Substitutions in a minibinder against a cytochrome b5 heme-binding domain

The target is a cytochrome b5 heme-binding domain-containing protein from Protostomia.

Target sequence: MASPRKVSFQELSKHASKDDLWLAIDGNVYDMTQYLSGHPGGLAMLKQAGKDATSNFKLVSAHCTVTKYIEDVLDRRFVGELNKEH

Starting binder sequence: SMLVRRAYRLIRRIEELQEKVGDSEELKREIYSLYDELDSVLKEMEKRGLLSEDILPKAADVFMFGPQ

The predicted pose of the binder on its target:
Amino acid sequence: MASPRKVSFQELSKHASKDDLWLAIDGNVYDMTQYLSGHPGGLAMLKQAGKDATSNFKLVSAHCTVTKYIEDVLDRRFVGELNKEH
Amino acid sequence: SMLVRRAYRLIRRIEELQEKVGDSEELKREIYSLYDELDSVLKEMEKRGLLSEDILPKAADVFMFGPQ
Repeated sequence: MASPRKVSFQELSKHASKDDLWLAIDGNVYDMTQYLSGHPGGLAMLKQAGKDATSNFKLVSAHCTVTKYIEDVLDRRFVGELNKEH
Repeated sequence: SMLVRRAYRLIRRIEELQEKVGDSEELKREIYSLYDELDSVLKEMEKRGLLSEDILPKAADVFMFGPQ
């Protein structure tokens, strides 16, 4: 029943390194630090560190298994909702 | 197998292009063409039981963030 955590743009931007990496997609904030540490090909993700990555996020794949994998990766790392403060 | 090797080659090619794409519309177009090709290869691999725990995360990583 608890509401999700609200994360400001200011708070998001503080987590902008390979050792402390958050990003936002479609208004949801994810801590991707541990995911990045586990693979050598994560440079595209580093470019999104501490940012709203919605425009760069590729959602459309004809392959259900890949799409489901991506969704599971994100869901396990959810931090909160991006709060669009004034 | 040839199919598996093709998937790895496509993934590496996409990774290489993502590193240098910048604002190049030509490279963006090439990346999206490779995405379509990789999707087709992955679909066939799944039908044949060839999707491994090694290749799935690598494929997911290149699909997760496209060029701006």

Every structure and every verdict on binding here comes from computation, not from experiment.

The first design makes the substitution Asp39→Thr in the binder's second helix, where the aspartate lies against target Ser61 and hydrogen-bonds to it. Introduced into this binder, it is predicted to be a neutral change for binding. Threonine keeps no steady contact with the target, which suggests that the bond to Ser61 contributes little in this pose. The starting binder remains the running best.

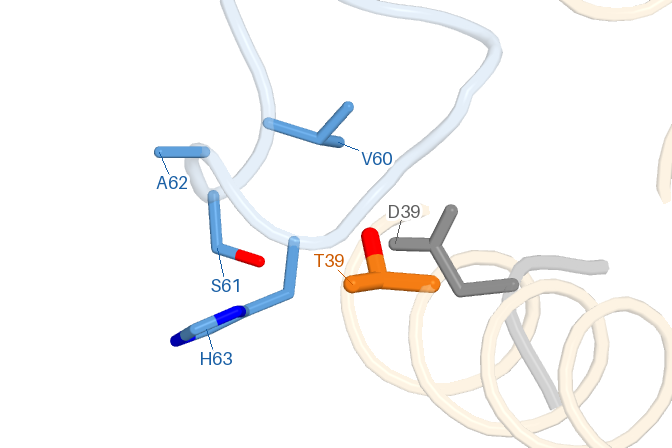
Asp39→Thr near target Ser61 and His63, with the old side chain in gray, the new one in orange and target residues in blue. Throughout, dashed lines are the polar contacts of just the one model drawn; the text follows the consensus of the predictions, so the two can differ.

Gln68→Tyr changes the binder's C-terminal residue, which rests on target Asn56 and forms a hydrogen bond with it. Compared with the running best, it is predicted to preserve affinity. The ring loses that bond but spreads over target Ala44, Met45, Gln48 and Asn56. The pose shifts, and binder Glu46 and Leu56 let go of target Thr65, so gains and losses may cancel. Glutamine stays.

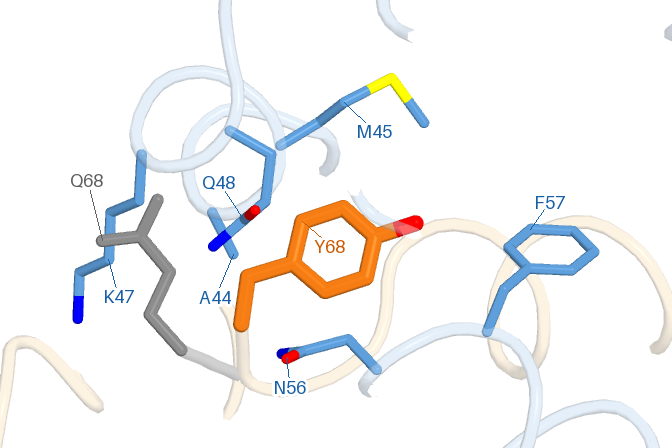
Gln68→Tyr near target Ala44, Met45, Gln48 and Asn56, with the old binder laid onto the new pose.

Tyr35→Trp enlarges a ring in the binder's second helix that leans on target Lys58. With tryptophan present, the binder's grip is expected to hold. The indole keeps Lys58 and also reaches target Val60. There seems to be room for a larger aromatic but no reward for it, and tyrosine is retained.

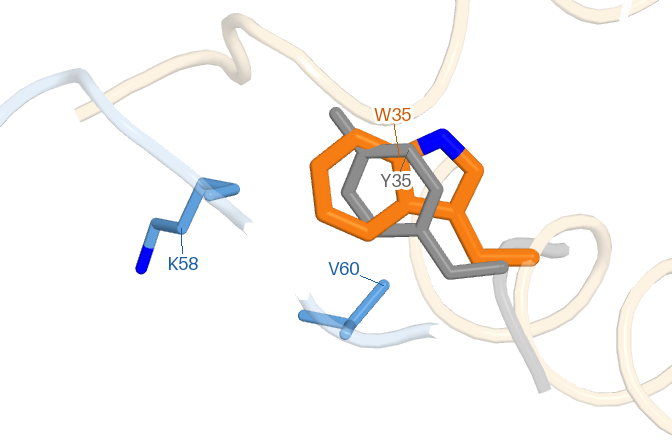
Tyr35→Trp beside target Lys58 and Val60.

Leu42→Ile alters a residue of the same helix that touches target His63 and makes a backbone hydrogen bond with it. If it is engineered in, the target is predicted to find the binder an essentially unchanged partner. Isoleucine still meets His63, though the hydrogen bond is gone. Similar size and hydrophobicity probably suffice here, and leucine stays.

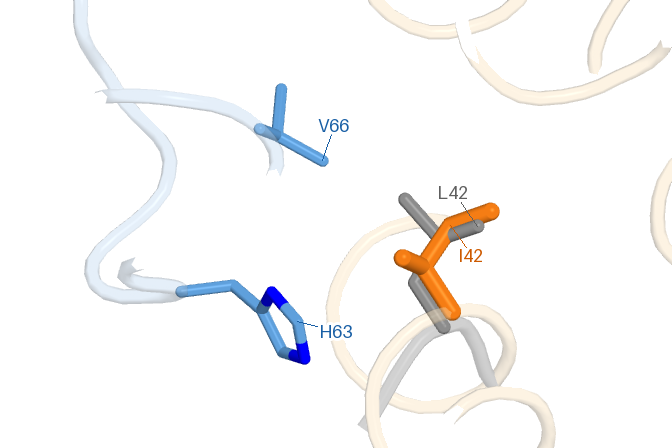
Leu42→Ile beside target His63 and Val66.

Asp61→Asn removes a charge from the binder's third helix, where the aspartate hydrogen-bonds to target Tyr35 and His39. The variant and the running best are predicted to bind about equally. Asparagine keeps the bond to target Tyr35 but leaves His39, so neither the charge nor the histidine bond appears essential. The substitution is not kept.

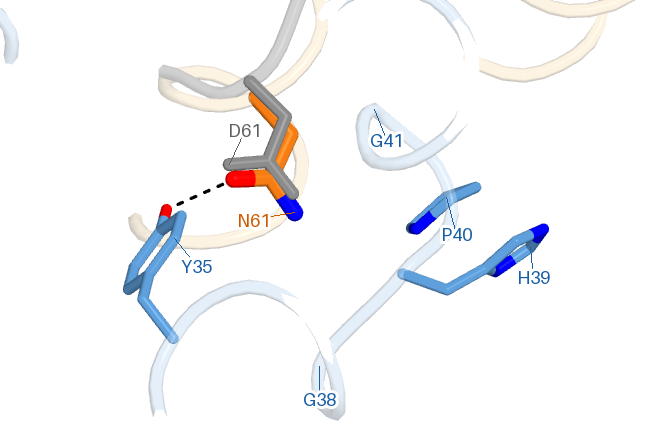
Asp61→Asn beside target Tyr35 and His39.

Tyr32→Asp + Phe63→Tyr changes two binder residues near target Lys58: Tyr32 grazes it and Phe63 lies against it. Introduced together, they are predicted to be neutral for binding. Asp32 forms a salt bridge with the lysine, while Tyr63 makes a backbone-to-backbone hydrogen bond with it and extends to target Val60 and Val66. However, binder Met64 loses its own backbone bond to Lys58, and binder Phe65 leaves target Gln48 and Phe57. Contacts seem to be traded more than added, and neither substitution is adopted.

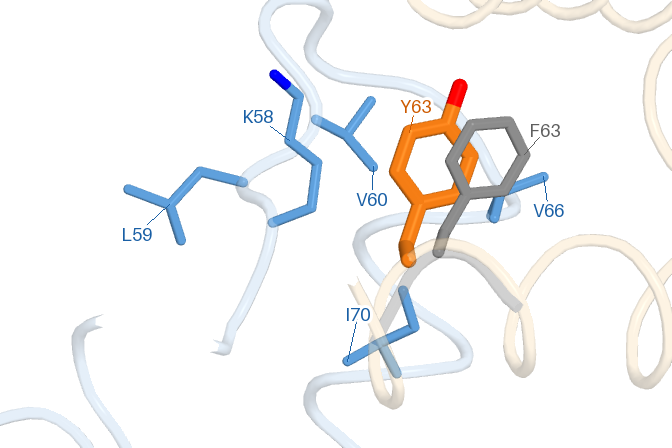
Phe63→Tyr near target Lys58, Val60 and Val66.

Ala60→Lys lengthens a third-helix side chain of the binder that sits against target Tyr69 and Ile70. Compared with the running best, it is predicted to reduce affinity. The complex cannot be modelled with confidence, so the lysine's contacts are unknown. A long, charged chain plausibly does not fit where a methyl group meets a nonpolar surface. Alanine stays.

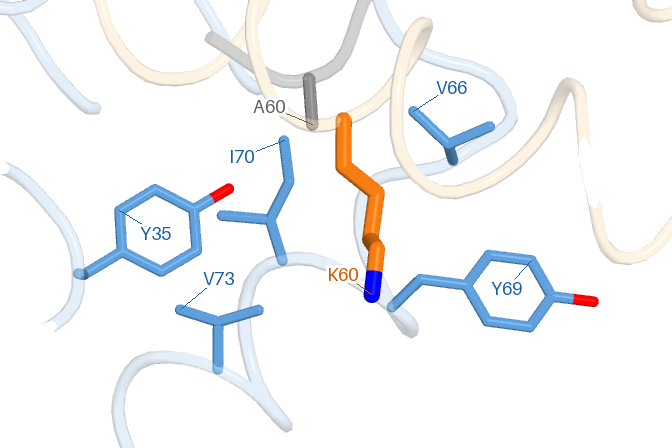
Ala60→Lys with target Val66, Tyr69, Ile70 and Val73.

Leu56→Lys, one turn earlier in that helix, replaces a leucine touching target Thr65, Val66 and Tyr69. With lysine present, the binder's hold is predicted to tighten greatly. The lysine itself keeps only Tyr69, and the gains lie elsewhere: binder Tyr32 reaches target Val60, and binder Asp39 meets target Cys64 and forms a backbone hydrogen bond with Thr65. Binder Glu46 and Met64 each give up a hydrogen bond. Lysine can lay its methylenes on a ring while leaving its charge in water, but the benefit more likely comes from the second helix settling differently against the target. This design becomes the running best.

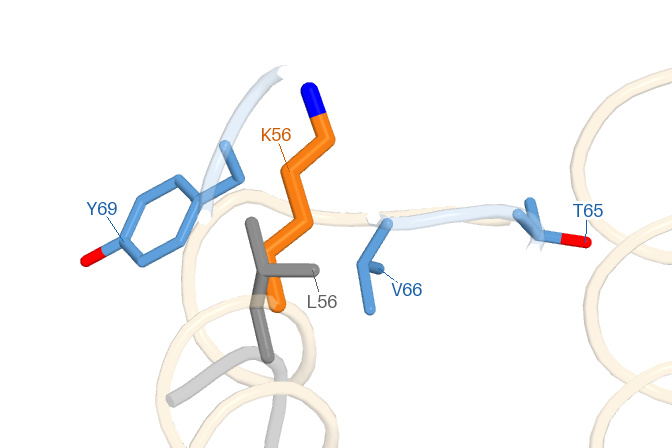
Leu56→Lys beside target Thr65, Val66 and Tyr69.

Glu15→Arg reverses a charge in the binder's first helix, at a position with no lasting target contact. The target is predicted to find this binder much the same partner. Arginine makes no steady contact either, which probably explains the indifference. The running best is unchanged.

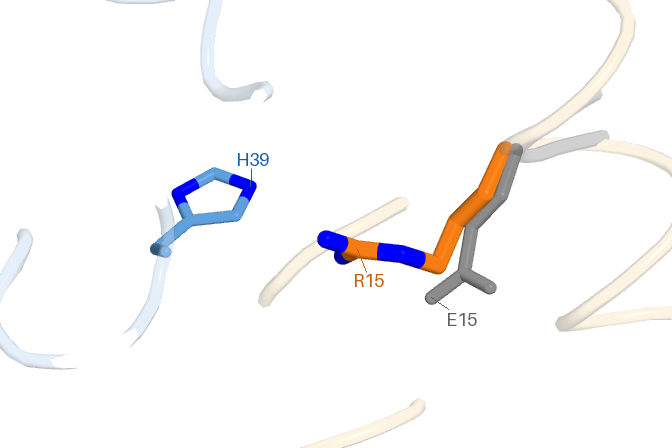
Glu15→Arg near target His39.

Glu15→Arg + Pro57→Glu pairs that reversal with replacement of a third-helix proline resting on target Tyr69. Against the running best, this variant is predicted to bind more tightly. Glu57 stays on Tyr69, and Arg15 still has no steady partner. Binder Lys56 gains target Val66, while binder Met64 exchanges target Met45 for Val73. Since Glu15→Arg alone is neutral, the benefit probably involves Glu57, although it is not tested without the arginine. Restoring the backbone NH that proline lacks may help the helix seat itself. Both substitutions enter the running best.

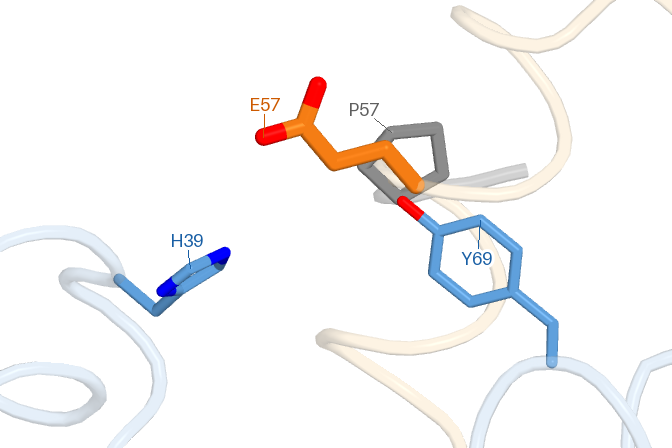
Pro57→Glu beside target His39 and Tyr69.

Tyr35→Leu removes the binder ring that now lies on target Val60. Introduced into this binder, it is a predicted setback for binding. Leucine still touches Val60, but binder Phe63 loses that valine, Met64 loses a backbone hydrogen bond with target Ser61, and Phe65 slips off target Leu23. New contacts by binder Asp61 and Phe65 apparently do not compensate. As tryptophan is tolerated in the earlier pose, a broad aromatic side chain may help position the rest of the interface. Tyrosine stays.

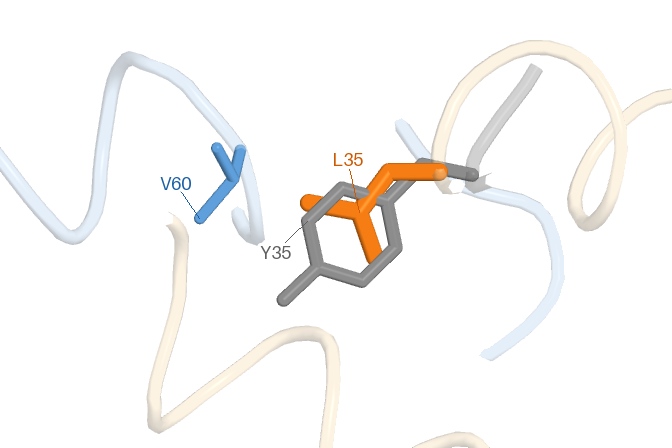
Tyr35→Leu beside target Val60.

Gln68→Lys puts a positive side chain on the binder's tail, where glutamine rests on target Asn56. Compared with the running best, it is predicted to reduce affinity sharply. The lysine only brushes target Lys47 and Asn56. Glutamine and tyrosine, both uncharged, stay against Asn56, whereas lysine may be repelled by target Lys47 and Lys51 nearby. The substitution is dropped.

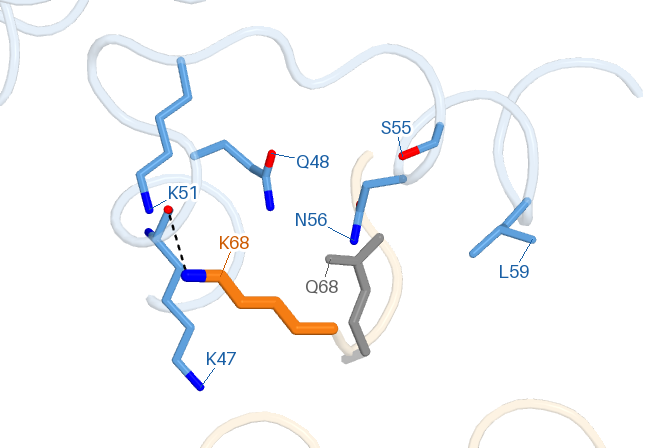
Gln68→Lys near target Lys47, Lys51 and Asn56.

Asp39→Ile replaces a binder aspartate that now touches target Cys64 and hydrogen-bonds to both the backbone and the side chain of Thr65. With isoleucine present, the hold is expected to loosen greatly. No reliable pose emerges, but a hydrocarbon side chain cannot reproduce the carboxylate's bonds. The neutral result for threonine predates this network, so the position seems to have become important with the rearrangement that accompanies Leu56→Lys. Aspartate is kept.

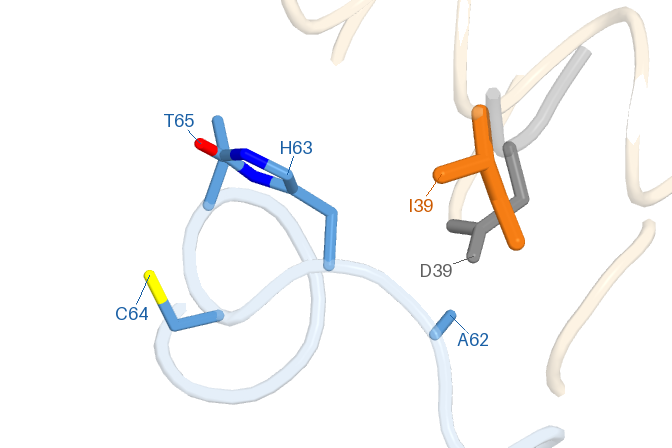
Asp39→Ile with target His63, Cys64 and Thr65.

Asp61→Phe puts an aromatic ring in place of a binder aspartate that by now touches only target His39. If it is engineered in, the target is predicted to find the binder a tighter partner. Phenylalanine lies against target Tyr35, Leu36, His39, Gly41 and Gly42, and makes a backbone hydrogen bond with that tyrosine. Binder Glu19 also gains hydrogen bonds to the backbone of target Gly42 and Leu43, although binder Phe63 loses one with Ser61. Glycines leave an open surface that a flat ring can cover, and the ring probably buries area that neither aspartate nor asparagine can. This design becomes the running best.

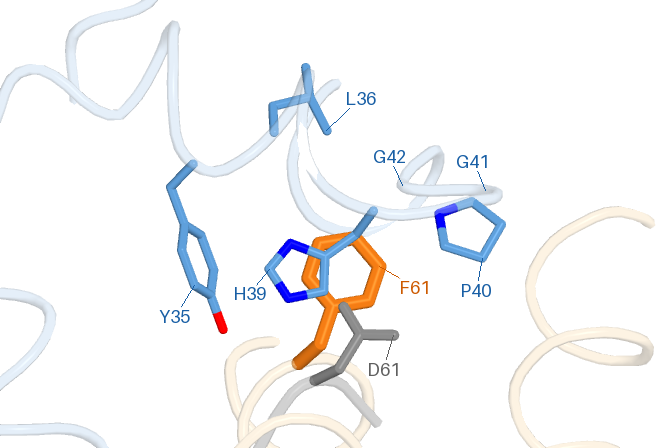
Asp61→Phe against target Tyr35, Leu36, His39, Gly41 and Gly42.

Ala60→Gln places an uncharged polar side chain where the binder's alanine meets target Tyr69 and Ile70. The variant is predicted to bind far more weakly than the running best. As with lysine, the modelling yields no trustworthy arrangement. Charge alone therefore seems insufficient as an explanation, and length or polarity in a tight nonpolar site is the likelier cause. Alanine remains.

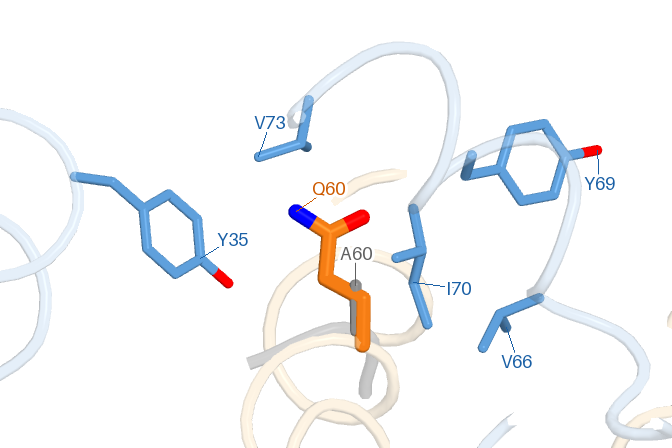
Ala60→Gln with target Val66, Tyr69, Ile70 and Val73.

Leu42→Tyr enlarges a binder side chain that now lies on target Thr65. Introduced into this binder, it is predicted to set binding back. The ring moves to target Val66, which binder Lys56 and Ala59 both lose, and Asp39 loses its backbone hydrogen bond with Thr65. Binder Tyr32 and Tyr35 gain target His63, apparently to little avail. Unlike the compact isoleucine, tyrosine seems to crowd its neighbors away from this loop. Leucine stays.

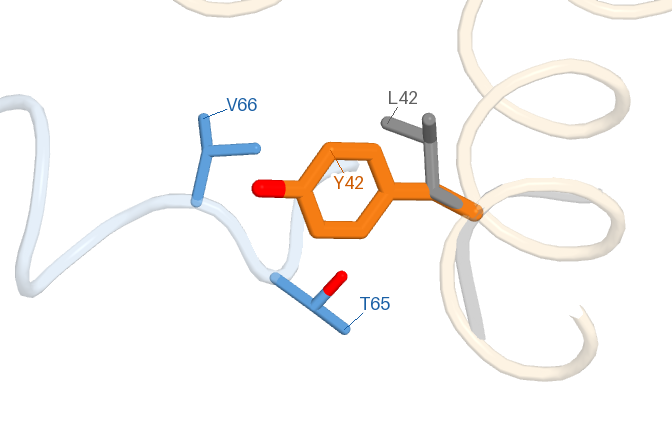
Leu42→Tyr beside target Thr65 and Val66.

Asp39→Met + Glu53→Leu makes two acidic binder residues hydrophobic: the aspartate bonded to target Thr65, and a third-helix glutamate that barely reaches target Tyr69. Compared with the running best, the pair is predicted to reduce affinity severely. The pose is too uncertain to interpret. Loss of the aspartate's hydrogen bonds would agree with the isoleucine result, but the two substitutions cannot be separated. Neither is kept.

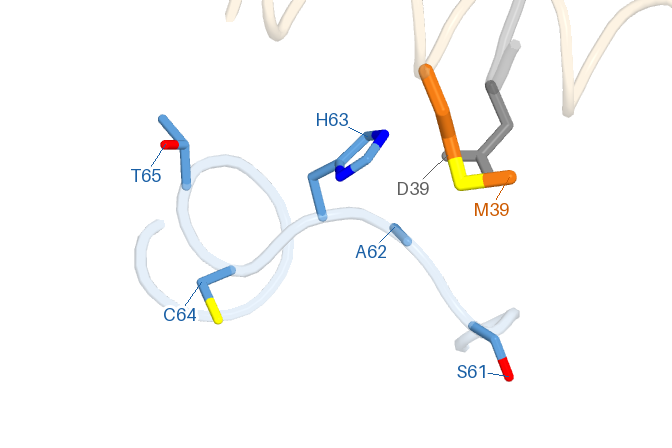
Asp39→Met with target His63, Cys64 and Thr65.

Arg15→Asp + Phe63→Arg changes a binder arginine that now touches target Pro40 and a phenylalanine lying on target Val60, Cys64 and Val66. With both present, the grip is expected to hold. Asp15 only skims target Pro40, Gly41 and Gly42, while Arg63 keeps Cys64 and hydrogen-bonds to the backbone of Val60. That bond, with new contacts such as binder Lys43 on target Thr65, may offset the lost packing. The running best stands.

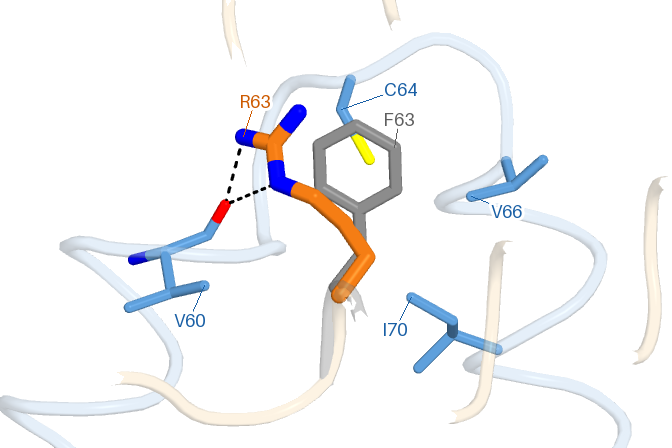
Phe63→Arg near target Val60, Cys64 and Val66.

Pro67→Asn replaces a proline in the binder's tail that hardly touches target Asn56. The target is predicted to find this binder a much looser partner. Asparagine has no steady contact. Farther away, binder Tyr32 loses target Val60, Phe61 loses target Gly41, and Arg15 trades packing on target Pro40 for a bond to its backbone. Local contacts do not explain so large a loss; proline may restrain the tail that carries Phe65 and Gly66. It is retained.

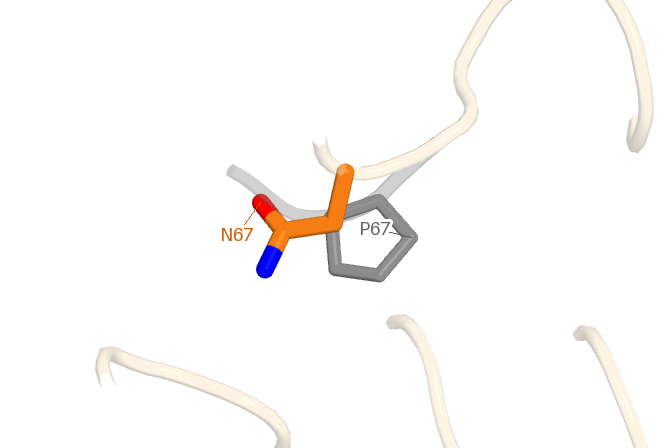
Pro67→Asn, with no target residue close enough to be drawn.

The best design overall carries Glu15→Arg + Leu56→Lys + Pro57→Glu + Asp61→Phe. It is predicted to bind far better than the starting binder, with a confidently modelled interface.

Final binder sequence: SMLVRRAYRLIRRIRELQEKVGDSEELKREIYSLYDELDSVLKEMEKRGLLSEDIKEKAAFVFMFGPQ

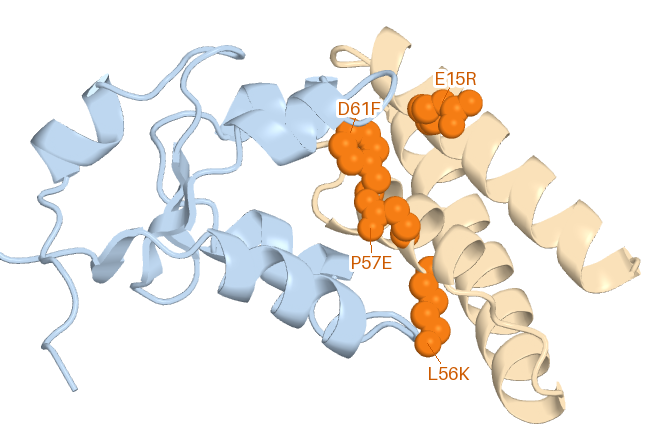
The final complex, with the target in pale blue, the binder in pale orange and side chains that differ from the start as orange spheres.

For this target, the predictions favor a largely hydrophobic center supplied by the binder's third helix and tail. Binder Met64 lies among target Met32, Tyr35, Phe57, Ile70 and Val73, and binder Phe65 among target residues including Leu23, Ile25, Met45 and Phe57, although neither is tested by substitution. Beside them, binder position 61 favors an aromatic ring over target His39, Gly41 and Gly42, and position 60 favors a small alanine against target Tyr69 and Ile70. Binder Lys56 and Glu57 suit the edge at target Tyr69, with the glutamate hydrogen-bonding to it and to target His39 in the final model.

Around this center, the predictions favor binder Asp39 bonded to target Thr65, a compact aliphatic residue at 42, an aromatic at 35, proline at 67 and an uncharged residue at 68. Binder positions 15 and 63 appear more tolerant. The choices to avoid are long polar side chains at 60, hydrophobic ones at 39, a bulky ring at 42, leucine at 35, a positive charge at 68 and asparagine in place of the tail's proline.